The target is a carrier domain-containing protein from Sphingomonadales, shown here as a single chain.

Target: MTDKENRLPPTEWPPLPQPGMIEEILDIIAHEAKLDRAALVPGATMESLGIPSLDMVEILFEVEERFGIYVPMGEEMVDTVYLHDLIRVLADQMEPK

The binder is an 87-residue minibinder.

Starting design: SVRIYDFTFILKDGSEVTIKIIKRGDKLEFEPSSNGDDEEVRLVIKFFARRFERLEAVKDDDEAIDALVEELEEEFEFLKRFLKKNQ

This is the structural model for those sequences.
Amino acid sequence: MTDKENRLPPTEWPPLPQPGMIEEILDIIAHEAKLDRAALVPGATMESLGIPSLDMVEILFEVEERFGIYVPMGEEMVDTVYLHDLIRVLADQMEPK
Amino acid sequence: SVRIYDFTFILKDGSEVTIKIIKRGDKLEFEPSSNGDDEEVRLVIKFFARRFERLEAVKDDDEAIDALVEELEEEFEFLKRFLKKNQ
């Protein structure tokens, strides 16, 4: 019931290096996963978004290309509970400039 | 000397993608091949193409190459498991 979320659903995005970057990332996700942009809120669970594995990999490649970063393919991607957490994994690969 | 790193991804229908990365001294070559051309094939080739770029950046440093190839092998094993899950 609440055990899987020993924490409350996030209500804010993690910090990103530049204004507007969050909107770009969310646009990529909505486009590639064919999701309603309104469903992409910080507290949305990754389970409820149901993004197929193939689409997820394509999203990661598009983000890497758009922002010039490298996102290692590993367990960090599967341990995300909320969409906020996926954004944080991506943000961790970005340098402030 | 010549080093060849060889990777194979086999799709559910039995078709396959093969990636050769060939190191000849400080030169690297990228040779993908497949007997299919669906979205999954293209995505696997793209996965390796992006990692090949990282190898190119350090092509004259054998220790860096070895470290990146080890990472690539681990990521490829993860990718194979990840793509098999709920396609």
């Amino acid at each position: 019931m609440t055990d899987k979320e020993n924490r409350l659903p996030p209500t804010e995005w993690p910090p990103l290096p530049q204004p507007g970057m969050i909107e770009e990332i969310l646009d990529i996700i909505a486009h590639e996963a064919k999701l309603d942009r309104a469903a992409l809120v910080p507290g949305a669970t990754m389970e409820s978004l149901g993004i197929p594995s193939l689409d997820m990999v394509e999203i990661l490649f598009e983000v890497e290309e758009r922002f010039g970063i490298y996102v290692p393919m590993g367990e960090e991607m599967v341990d995300t509970v909320y969409l906020h957490d996926l954004i944080r994994v991506l943000a961790d690969q970005m340098e402030p400039k | 000397s010549v080093r060849i790193y060889d990777f194979t991804f086999i799709l559910k229908d039995g078709s396959e993608v093969t990636i050769k990365i060939i190191k000849r001294g400080d030169k690297l070559e990228f040779e993908p091949s497949s007997n299919g051309d669906d979205e999954e094939v293209r995505l696997v080739i793209k996965f390796f193409a992006r990692r090949f770029e990282r190898l190119e950046a350090v092509k004259d440093d054998d220790e860096a190459i070895d470290a990146l190839v080890e990472e690539l092998e681990e990521e490829f094993e993860f990718l194979k498991r990840f793509l098999k899950k709920n396609q």

How does this design sit? Two of its helices lie against the target. Helix 1 runs its leucine L43 and phenylalanine F47 along target residues L54, V57, E58, F61 and M73, while K46 and R50 pair with the acids E58 and E64. Further along, R51 and R54 both reach target Y70. Helix 2 brings E75 to Y70, P72 and M73, and then lays F78, L79, F82 and L83 over a greasy patch that includes S53, L54, M56, V57, M73 and V78. Structures and verdicts alike are computed: whether a swap raises, lowers or preserves binding is a model's judgement, not a measurement. The starting design is the first reference, and each swap is tried on the reference of the moment.

## Trial 1: R54→T

Problem: R54, on helix 1 of the binder, hydrogen-bonds to target Y70 and lies against its ring. Is R54→T expected to increase the affinity of the binder for the target?

Solution: No; a large decrease is expected, and the reference stays. T54 keeps no steady contact with the target. Threonine is probably too short to replace arginine here, even though the binder's R51 and E75 pick up new contacts nearby.

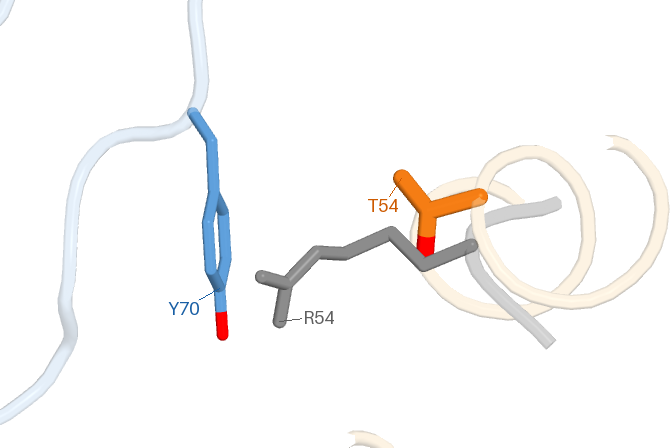
Close-up of R54→T beside target Y70, with the old side chain in gray, the new one in orange and the target's residues in blue. Only one of the repeated predictions is pictured each time, with dashes for its possible hydrogen bonds; the text goes by what most predictions agree on, which may be fewer bonds.

## Trial 2: I65→A with E75→Q

Problem: Both residues are on helix 2. I65 has no steady contact with the target. E75 hydrogen-bonds to Y70 and to the backbone of M73, and rests on P72 and M73. How would the pair change the interaction?

Solution: It would weaken it greatly, by prediction, so the reference is unchanged. Q75 retains only a faint touch on M73, and A65 still meets nothing. Losing glutamate's charge may matter, but the trial cannot separate the two swaps.

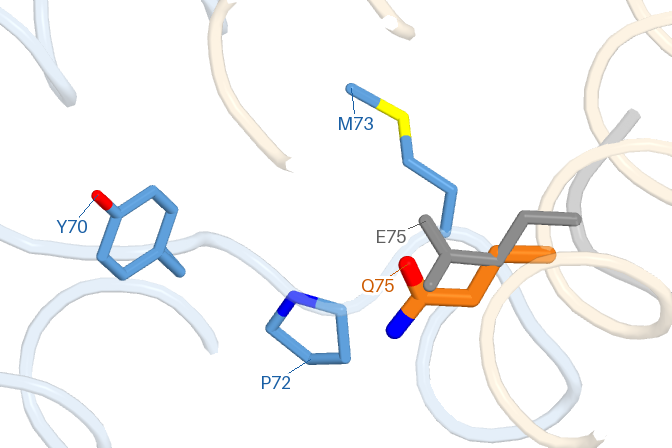
Close-up of E75→Q beside target Y70, P72 and M73.

## Trial 3: K46→R

Problem: K46, on helix 1, forms a salt bridge with target E58 and lies against F61. Would swapping the reference for the K46→R variant improve our predicted hit?

Solution: No, it's a lateral change by prediction, and the reference keeps its lysine. R46 holds E58 and F61 and adds salt bridges with E62 and E65. Since the positive charge was already there, the extra pairings perhaps bring little.

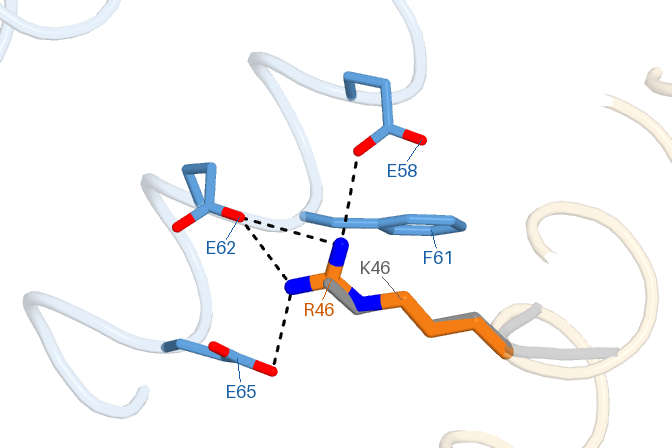
Close-up of K46→R beside target E58, F61, E62 and E65.

## Trial 4: R54→K with L83→H

Problem: R54 has its hydrogen bond and contact at Y70; L83, on helix 2, sits against target S53 and L54. Is this pair expected to increase affinity?

Solution: No; a large decrease is expected, and neither swap is kept. The model does not settle on a reliable placement for this variant, so its new contacts cannot be read. Histidine is more polar than leucine and may suit the greasy L54 less well, but the lysine could equally be to blame.

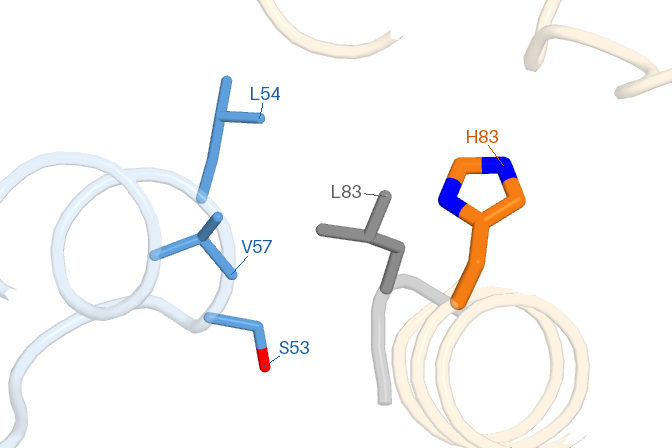
Close-up of L83→H near target S53, L54 and V57, with the variant laid onto the earlier design's pose.

## Trial 5: E39→N with L79→R

Problem: E39, early in helix 1, rests on target L54 with its negative charge close to D55, a like charge. L79, on helix 2, lies against M73. How would the double swap change the interaction?

Solution: It would weaken it greatly, the prediction says, and the reference stands. Again the modelled placement is too uncertain to read contacts from. One plausible reason is that R79 puts a charge where an oily side chain met M73; the share due to N39 is unknown.

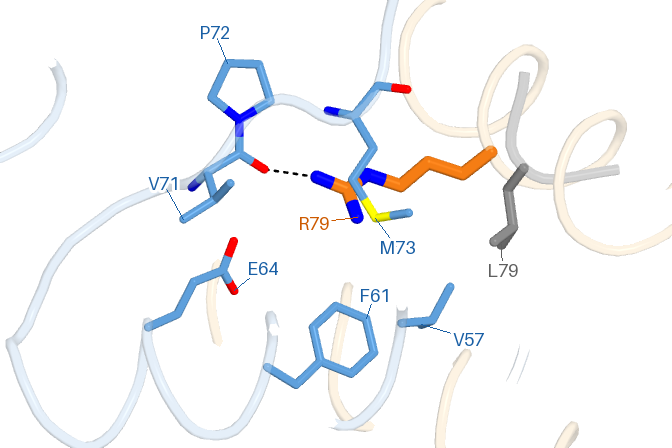
Close-up of L79→R near target V57, F61, E64, V71, P72 and M73.

## Trial 6: F82→V with L83→S

Problem: F82, on helix 2, covers target S53, M56, V57 and V78, and its backbone hydrogen-bonds to S53. Its neighbor L83 touches S53 and L54. Would this double variant improve our hit?

Solution: No, a large setback is predicted, and both residues stay. The variant has no dependable modelled placement. Both swaps remove greasy surface, which likely hurts against such a patch, though the trial cannot divide the loss between them.

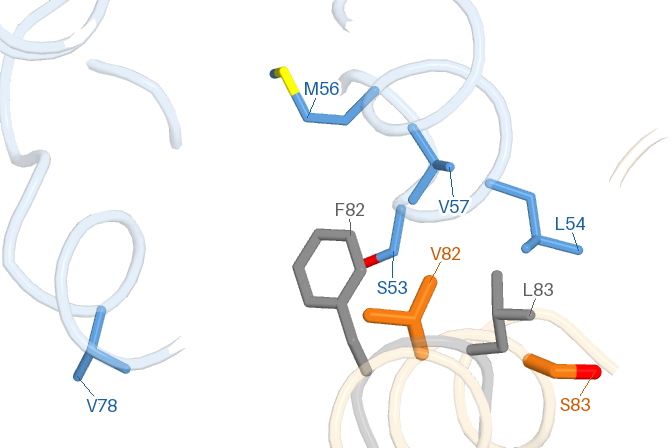
Close-up of F82→V and L83→S near target S53, L54, M56, V57 and V78.

## Trial 7: R54→H

Problem: Back to R54 and its hydrogen bond and contact with Y70. Histidine is a ring that can also hydrogen-bond. Is R54→H expected to increase affinity?

Solution: No; a decrease is expected, and arginine remains in the reference. H54 still lies against Y70 but makes no hydrogen bond to it, and R51 loses its own bond to Y70 while turning to E64 and the backbone of V71. Contact with the ring alone seems not to be enough.

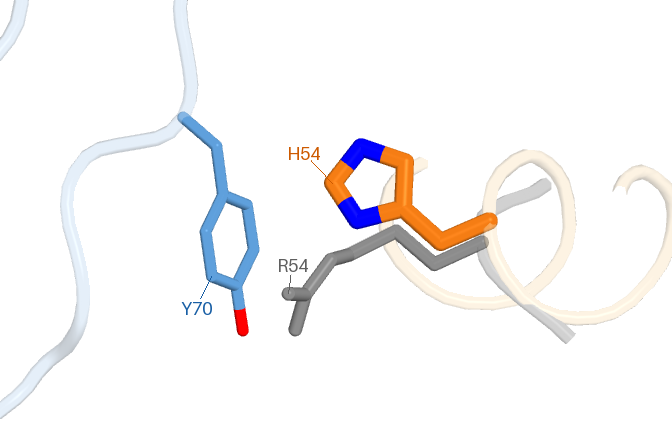
Close-up of R54→H beside target Y70.

## Trial 8: R54→N

Problem: Asparagine is polar but short. How would R54→N change the interaction at Y70?

Solution: It would weaken it greatly, by prediction, and the reference does not move. N54 makes only slight contact with Y70, and F82 loses its contact with V78. As with threonine, the side chain is probably too small for the job.

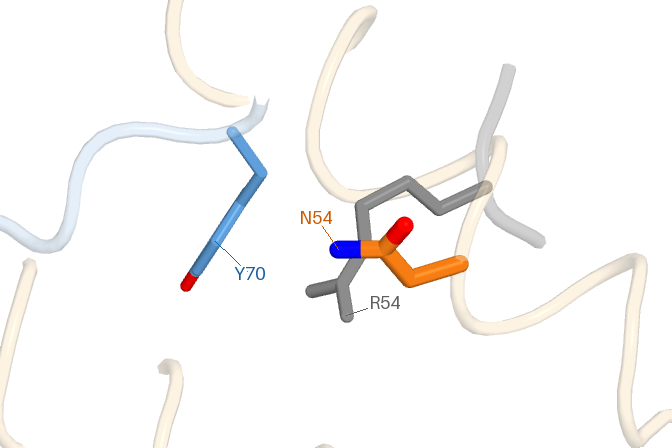
Close-up of R54→N beside target Y70.

## Trial 9: R54→L with N86→I

Problem: Now a greasy residue replaces R54 at Y70, while N86, in the loop after helix 2, has only a light touch on target S53. Would this variant improve our hit?

Solution: No, a large setback is predicted, and neither swap is carried forward. L54 leans on Y70 without a hydrogen bond, and I86 gains contact with S53 and L54, while F82 loses V78. Leucine cannot replace arginine's polar bond, a likely part of the cost; what I86 contributes is unresolved.

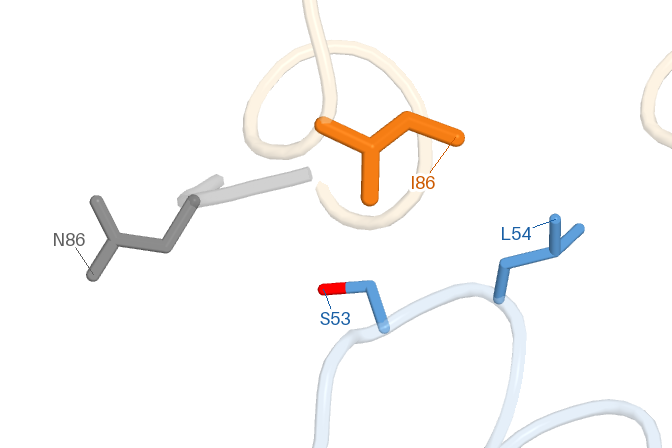
Close-up of N86→I beside target S53 and L54, with the old binder laid onto the new pose.

## Trial 10: K80→I with R81→L

Problem: On helix 2, K80 has no steady contact with the target, and R81 forms a salt bridge with target E75. Is trading both charges for greasy side chains expected to increase affinity?

Solution: Yes, an increase is expected, and both swaps enter the reference. L81 gives up the salt bridge and rests on V78, while F82 now also reaches M46 and M73. More greasy contact may outweigh one lost charge pair. I80 still has no steady contact, so its share is unclear.

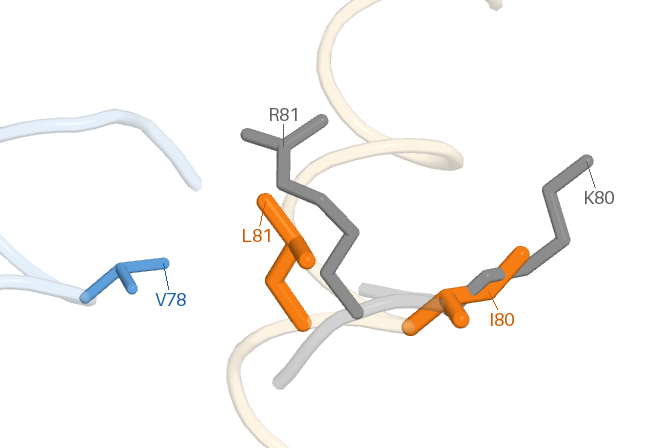
Close-up of R81→L and K80→I near target V78, with the old binder laid onto the new pose.

## Trial 11: K46→R with K85→P

Problem: In the new reference, K46 still pairs with E58 and lies on F61. K85, near the end of helix 2, rests on M46 and V78 and hydrogen-bonds to T80 and to the backbone of V78 and T80. How would this pair change the interaction?

Solution: It would weaken it greatly, by prediction, so both lysines stay. No reliable placement emerges. K46→R alone was neutral on the starting design, so suspicion falls on P85: proline has no amine to offer and fits poorly within a helix.

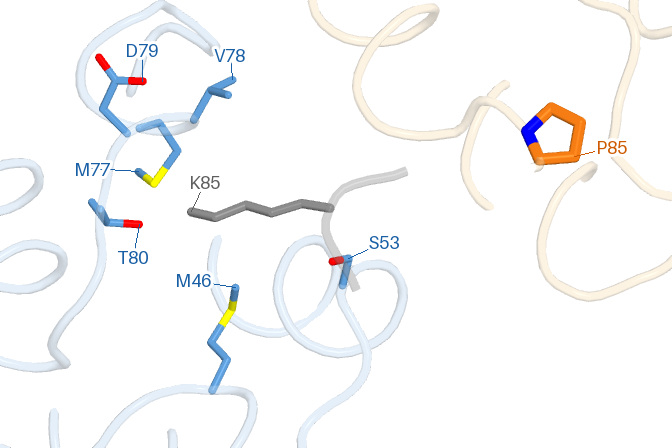
Close-up of K85→P near target M46, S53, M77, V78, D79 and T80, with the variant laid onto the earlier design's pose.

## Trial 12: L81→R

Problem: What if L81, which rests on V78, goes back to arginine while I80 stays? Would this variant improve our hit?

Solution: No, a large setback is predicted, and L81 stays. R81 regains its salt bridge with E75, but F82 loses M46, M73 and M77. This isolates position 81: with I80 present, leucine is strongly favored, probably because greasy contact is worth more here than the charge pair.

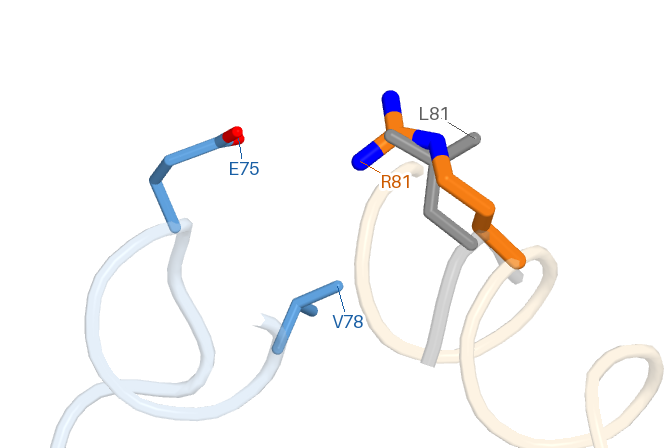
Close-up of L81→R beside target E75 and V78.

## Trial 13: L43→V

Problem: L43, on helix 1, touches L54, V57, E58 and F61. Is the slightly smaller valine expected to increase affinity?

Solution: Yes, an increase is expected, and V43 joins the reference. V43 touches the same four residues. Around it, E39 moves onto E58, while K46 loses its salt bridge with E58, F47 leaves F61 and K85 leaves M46. The contacts do not explain the gain; perhaps the smaller side chain simply fits better.

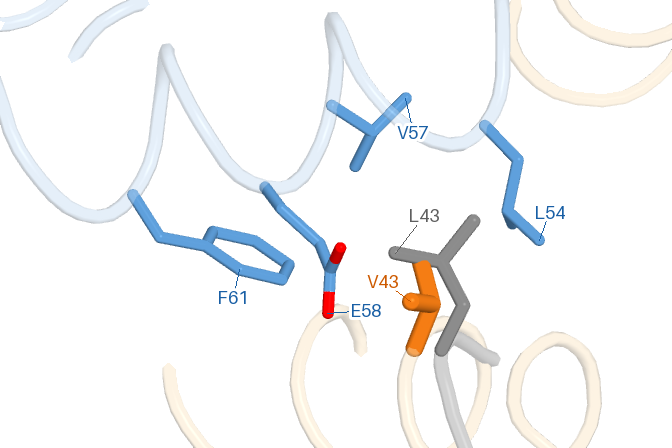
Close-up of L43→V beside target L54, V57, E58 and F61.

## Trial 14: E75→Q

Problem: E75 returns, this time alone. It still bonds to Y70 and the backbone of M73 and rests on P72 and M73. How would glutamine change the interaction?

Solution: It would weaken it greatly, by prediction, and glutamate stays. Q75 keeps every one of those contacts except the hydrogen bond to Y70. With size nearly unchanged, the lost negative charge is the likeliest reason.

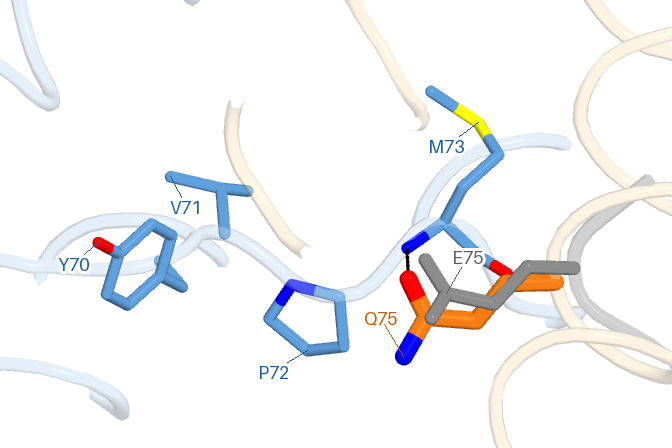
Close-up of E75→Q beside target Y70, V71, P72 and M73.

## Trial 15: E39→P with E75→Q

Problem: E39 now rests on L54 and E58, close to the like charges of D55 and E58; E75 is as before. Would removing both negative charges improve our hit?

Solution: No, a setback is predicted, and the reference holds. P39 keeps only L54, and Q75 keeps only M73. The cost of Q75 alone fits this result, while the effect of P39 remains unsettled.

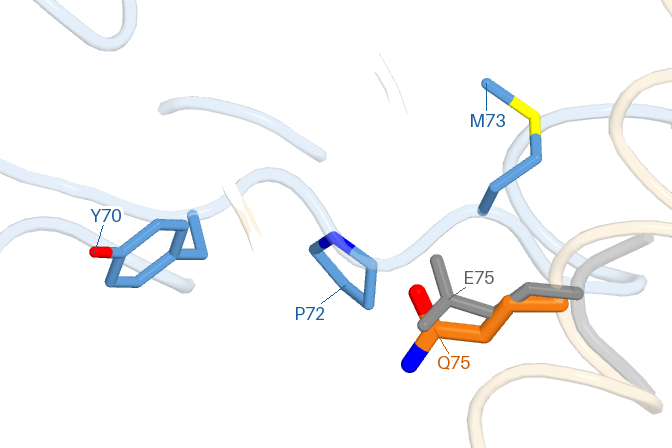
Close-up of E75→Q in this double variant, beside target Y70, P72 and M73.

## Trial 16: K46→R with R51→Q

Problem: K46 now only rests on F61. R51, also on helix 1, lies against Y70 and hydrogen-bonds to it and to the backbone of V71. Is this pair expected to increase affinity?

Solution: No; a decrease is expected, and neither swap is kept. R46 gains salt bridges with E62 and E65. Q51 keeps Y70 but loses the bond to V71. Because K46→R was neutral earlier, the loss of R51's charge and reach may be the cause, though the pair does not prove it.

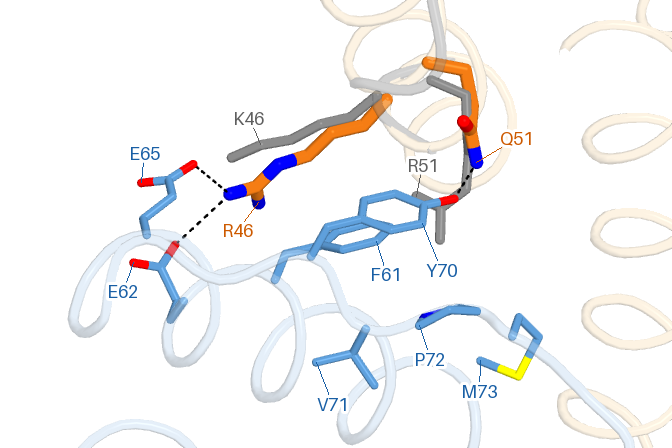
Close-up of R51→Q and K46→R near target F61, E62, E65, Y70, V71, P72 and M73.

## Trial 17: V43→Y with R50→Y

Problem: V43 touches L54, V57, E58 and F61; R50 rests on F61 and E64 and forms a salt bridge with E64. How would two tyrosines change the interaction?

Solution: They would weaken it greatly, by prediction, so V43 and R50 remain. Y43 keeps only L54 and E58, and Y50 only E64, without the salt bridge. Tyrosine is probably too bulky at 43 and lacks the positive charge wanted at 50, but the two effects are not separated.

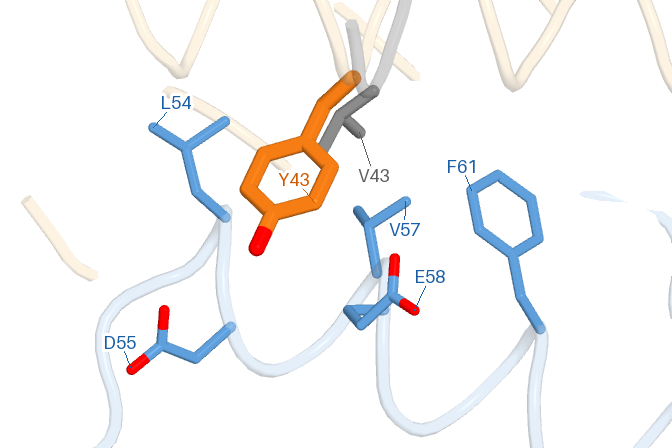
Close-up of V43→Y beside target L54, D55, V57, E58 and F61.

## Trial 18: K85→R

Problem: K85 rests on V78 and hydrogen-bonds to T80 and to the backbone of V78 and T80. Would arginine there improve our hit?

Solution: No, it's a lateral change by prediction, and lysine stays. R85 keeps all of this and adds a bond to the backbone of M77. Both side chains are long and positive, which probably explains why they rank alike.

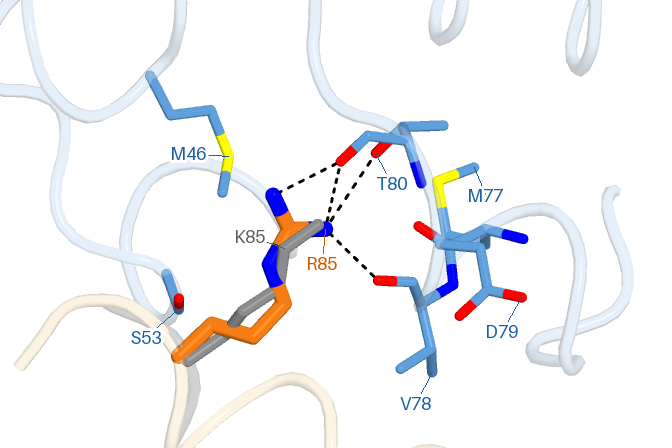
Close-up of K85→R near target M46, S53, M77, V78, D79 and T80.

## Trial 19: R50→K with F78→M

Problem: R50 holds F61 and E64, and F78, on helix 2, covers M73, G74, E75 and V78. Is this pair expected to increase affinity?

Solution: No; no change is expected, and the reference stays. K50 keeps F61 and pairs with E65 instead of E64, while M78 touches all four of F78's partners. Each swap preserves the character of the old residue, charged or greasy, which likely explains the tie.

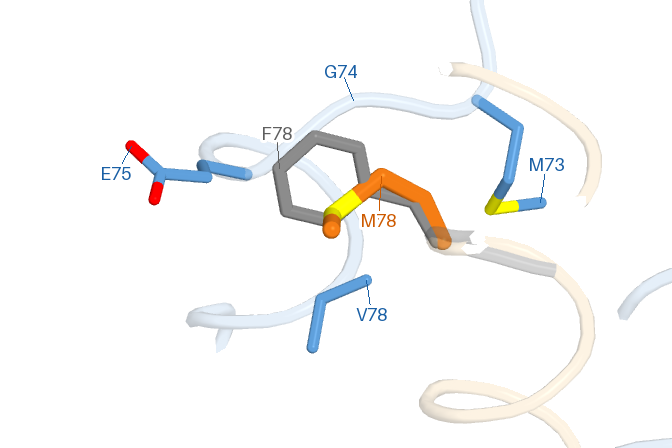
Close-up of F78→M beside target M73, G74, E75 and V78.

## Where the reference ends up

The best design is the starting one with K80→I, R81→L and L43→V. It is predicted to bind far better than the start, with a confidently modelled interface.

Final design: SVRIYDFTFILKDGSEVTIKIIKRGDKLEFEPSSNGDDEEVRVVIKFFARRFERLEAVKDDDEAIDALVEELEEEFEFLILFLKKNQ

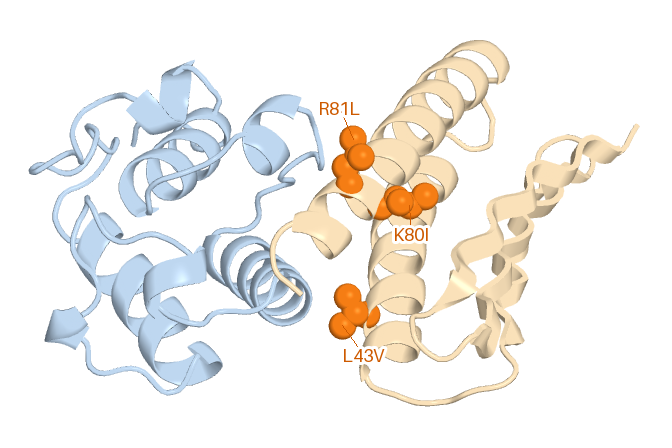
The whole final complex, with the target in pale blue, the binder in pale orange and the side chains that differ from the start as orange spheres.

What, then, does this target want from a binder? The predictions favor greasy side chains on helix 2 against the target's M73, V78, S53 and L54. Leucine at 81 is the best supported, since its return to arginine was tested alone. F82 and L83 look important too, though they were only swapped in company, and methionine seems able to stand in for phenylalanine at 78. On helix 1, position 43 favors a compact greasy residue, valine over leucine, and probably not tyrosine.

Around Y70 the needs are polar and specific. Position 75 favors glutamate, and even glutamine is predicted to cost a great deal. Position 54 favors arginine: threonine, asparagine and histidine each lose on their own, and lysine and leucine lose alongside other swaps. R51 probably matters as well.

Facing the target's acids E58, E62, E64 and E65, positions 46 and 50 favor a positive charge, with lysine and arginine ranking about alike. Position 85 also accepts either. What to avoid, by these predictions, is a charge at 81, a short side chain at 54, the loss of the negative charge at 75 and, more tentatively, proline at 85.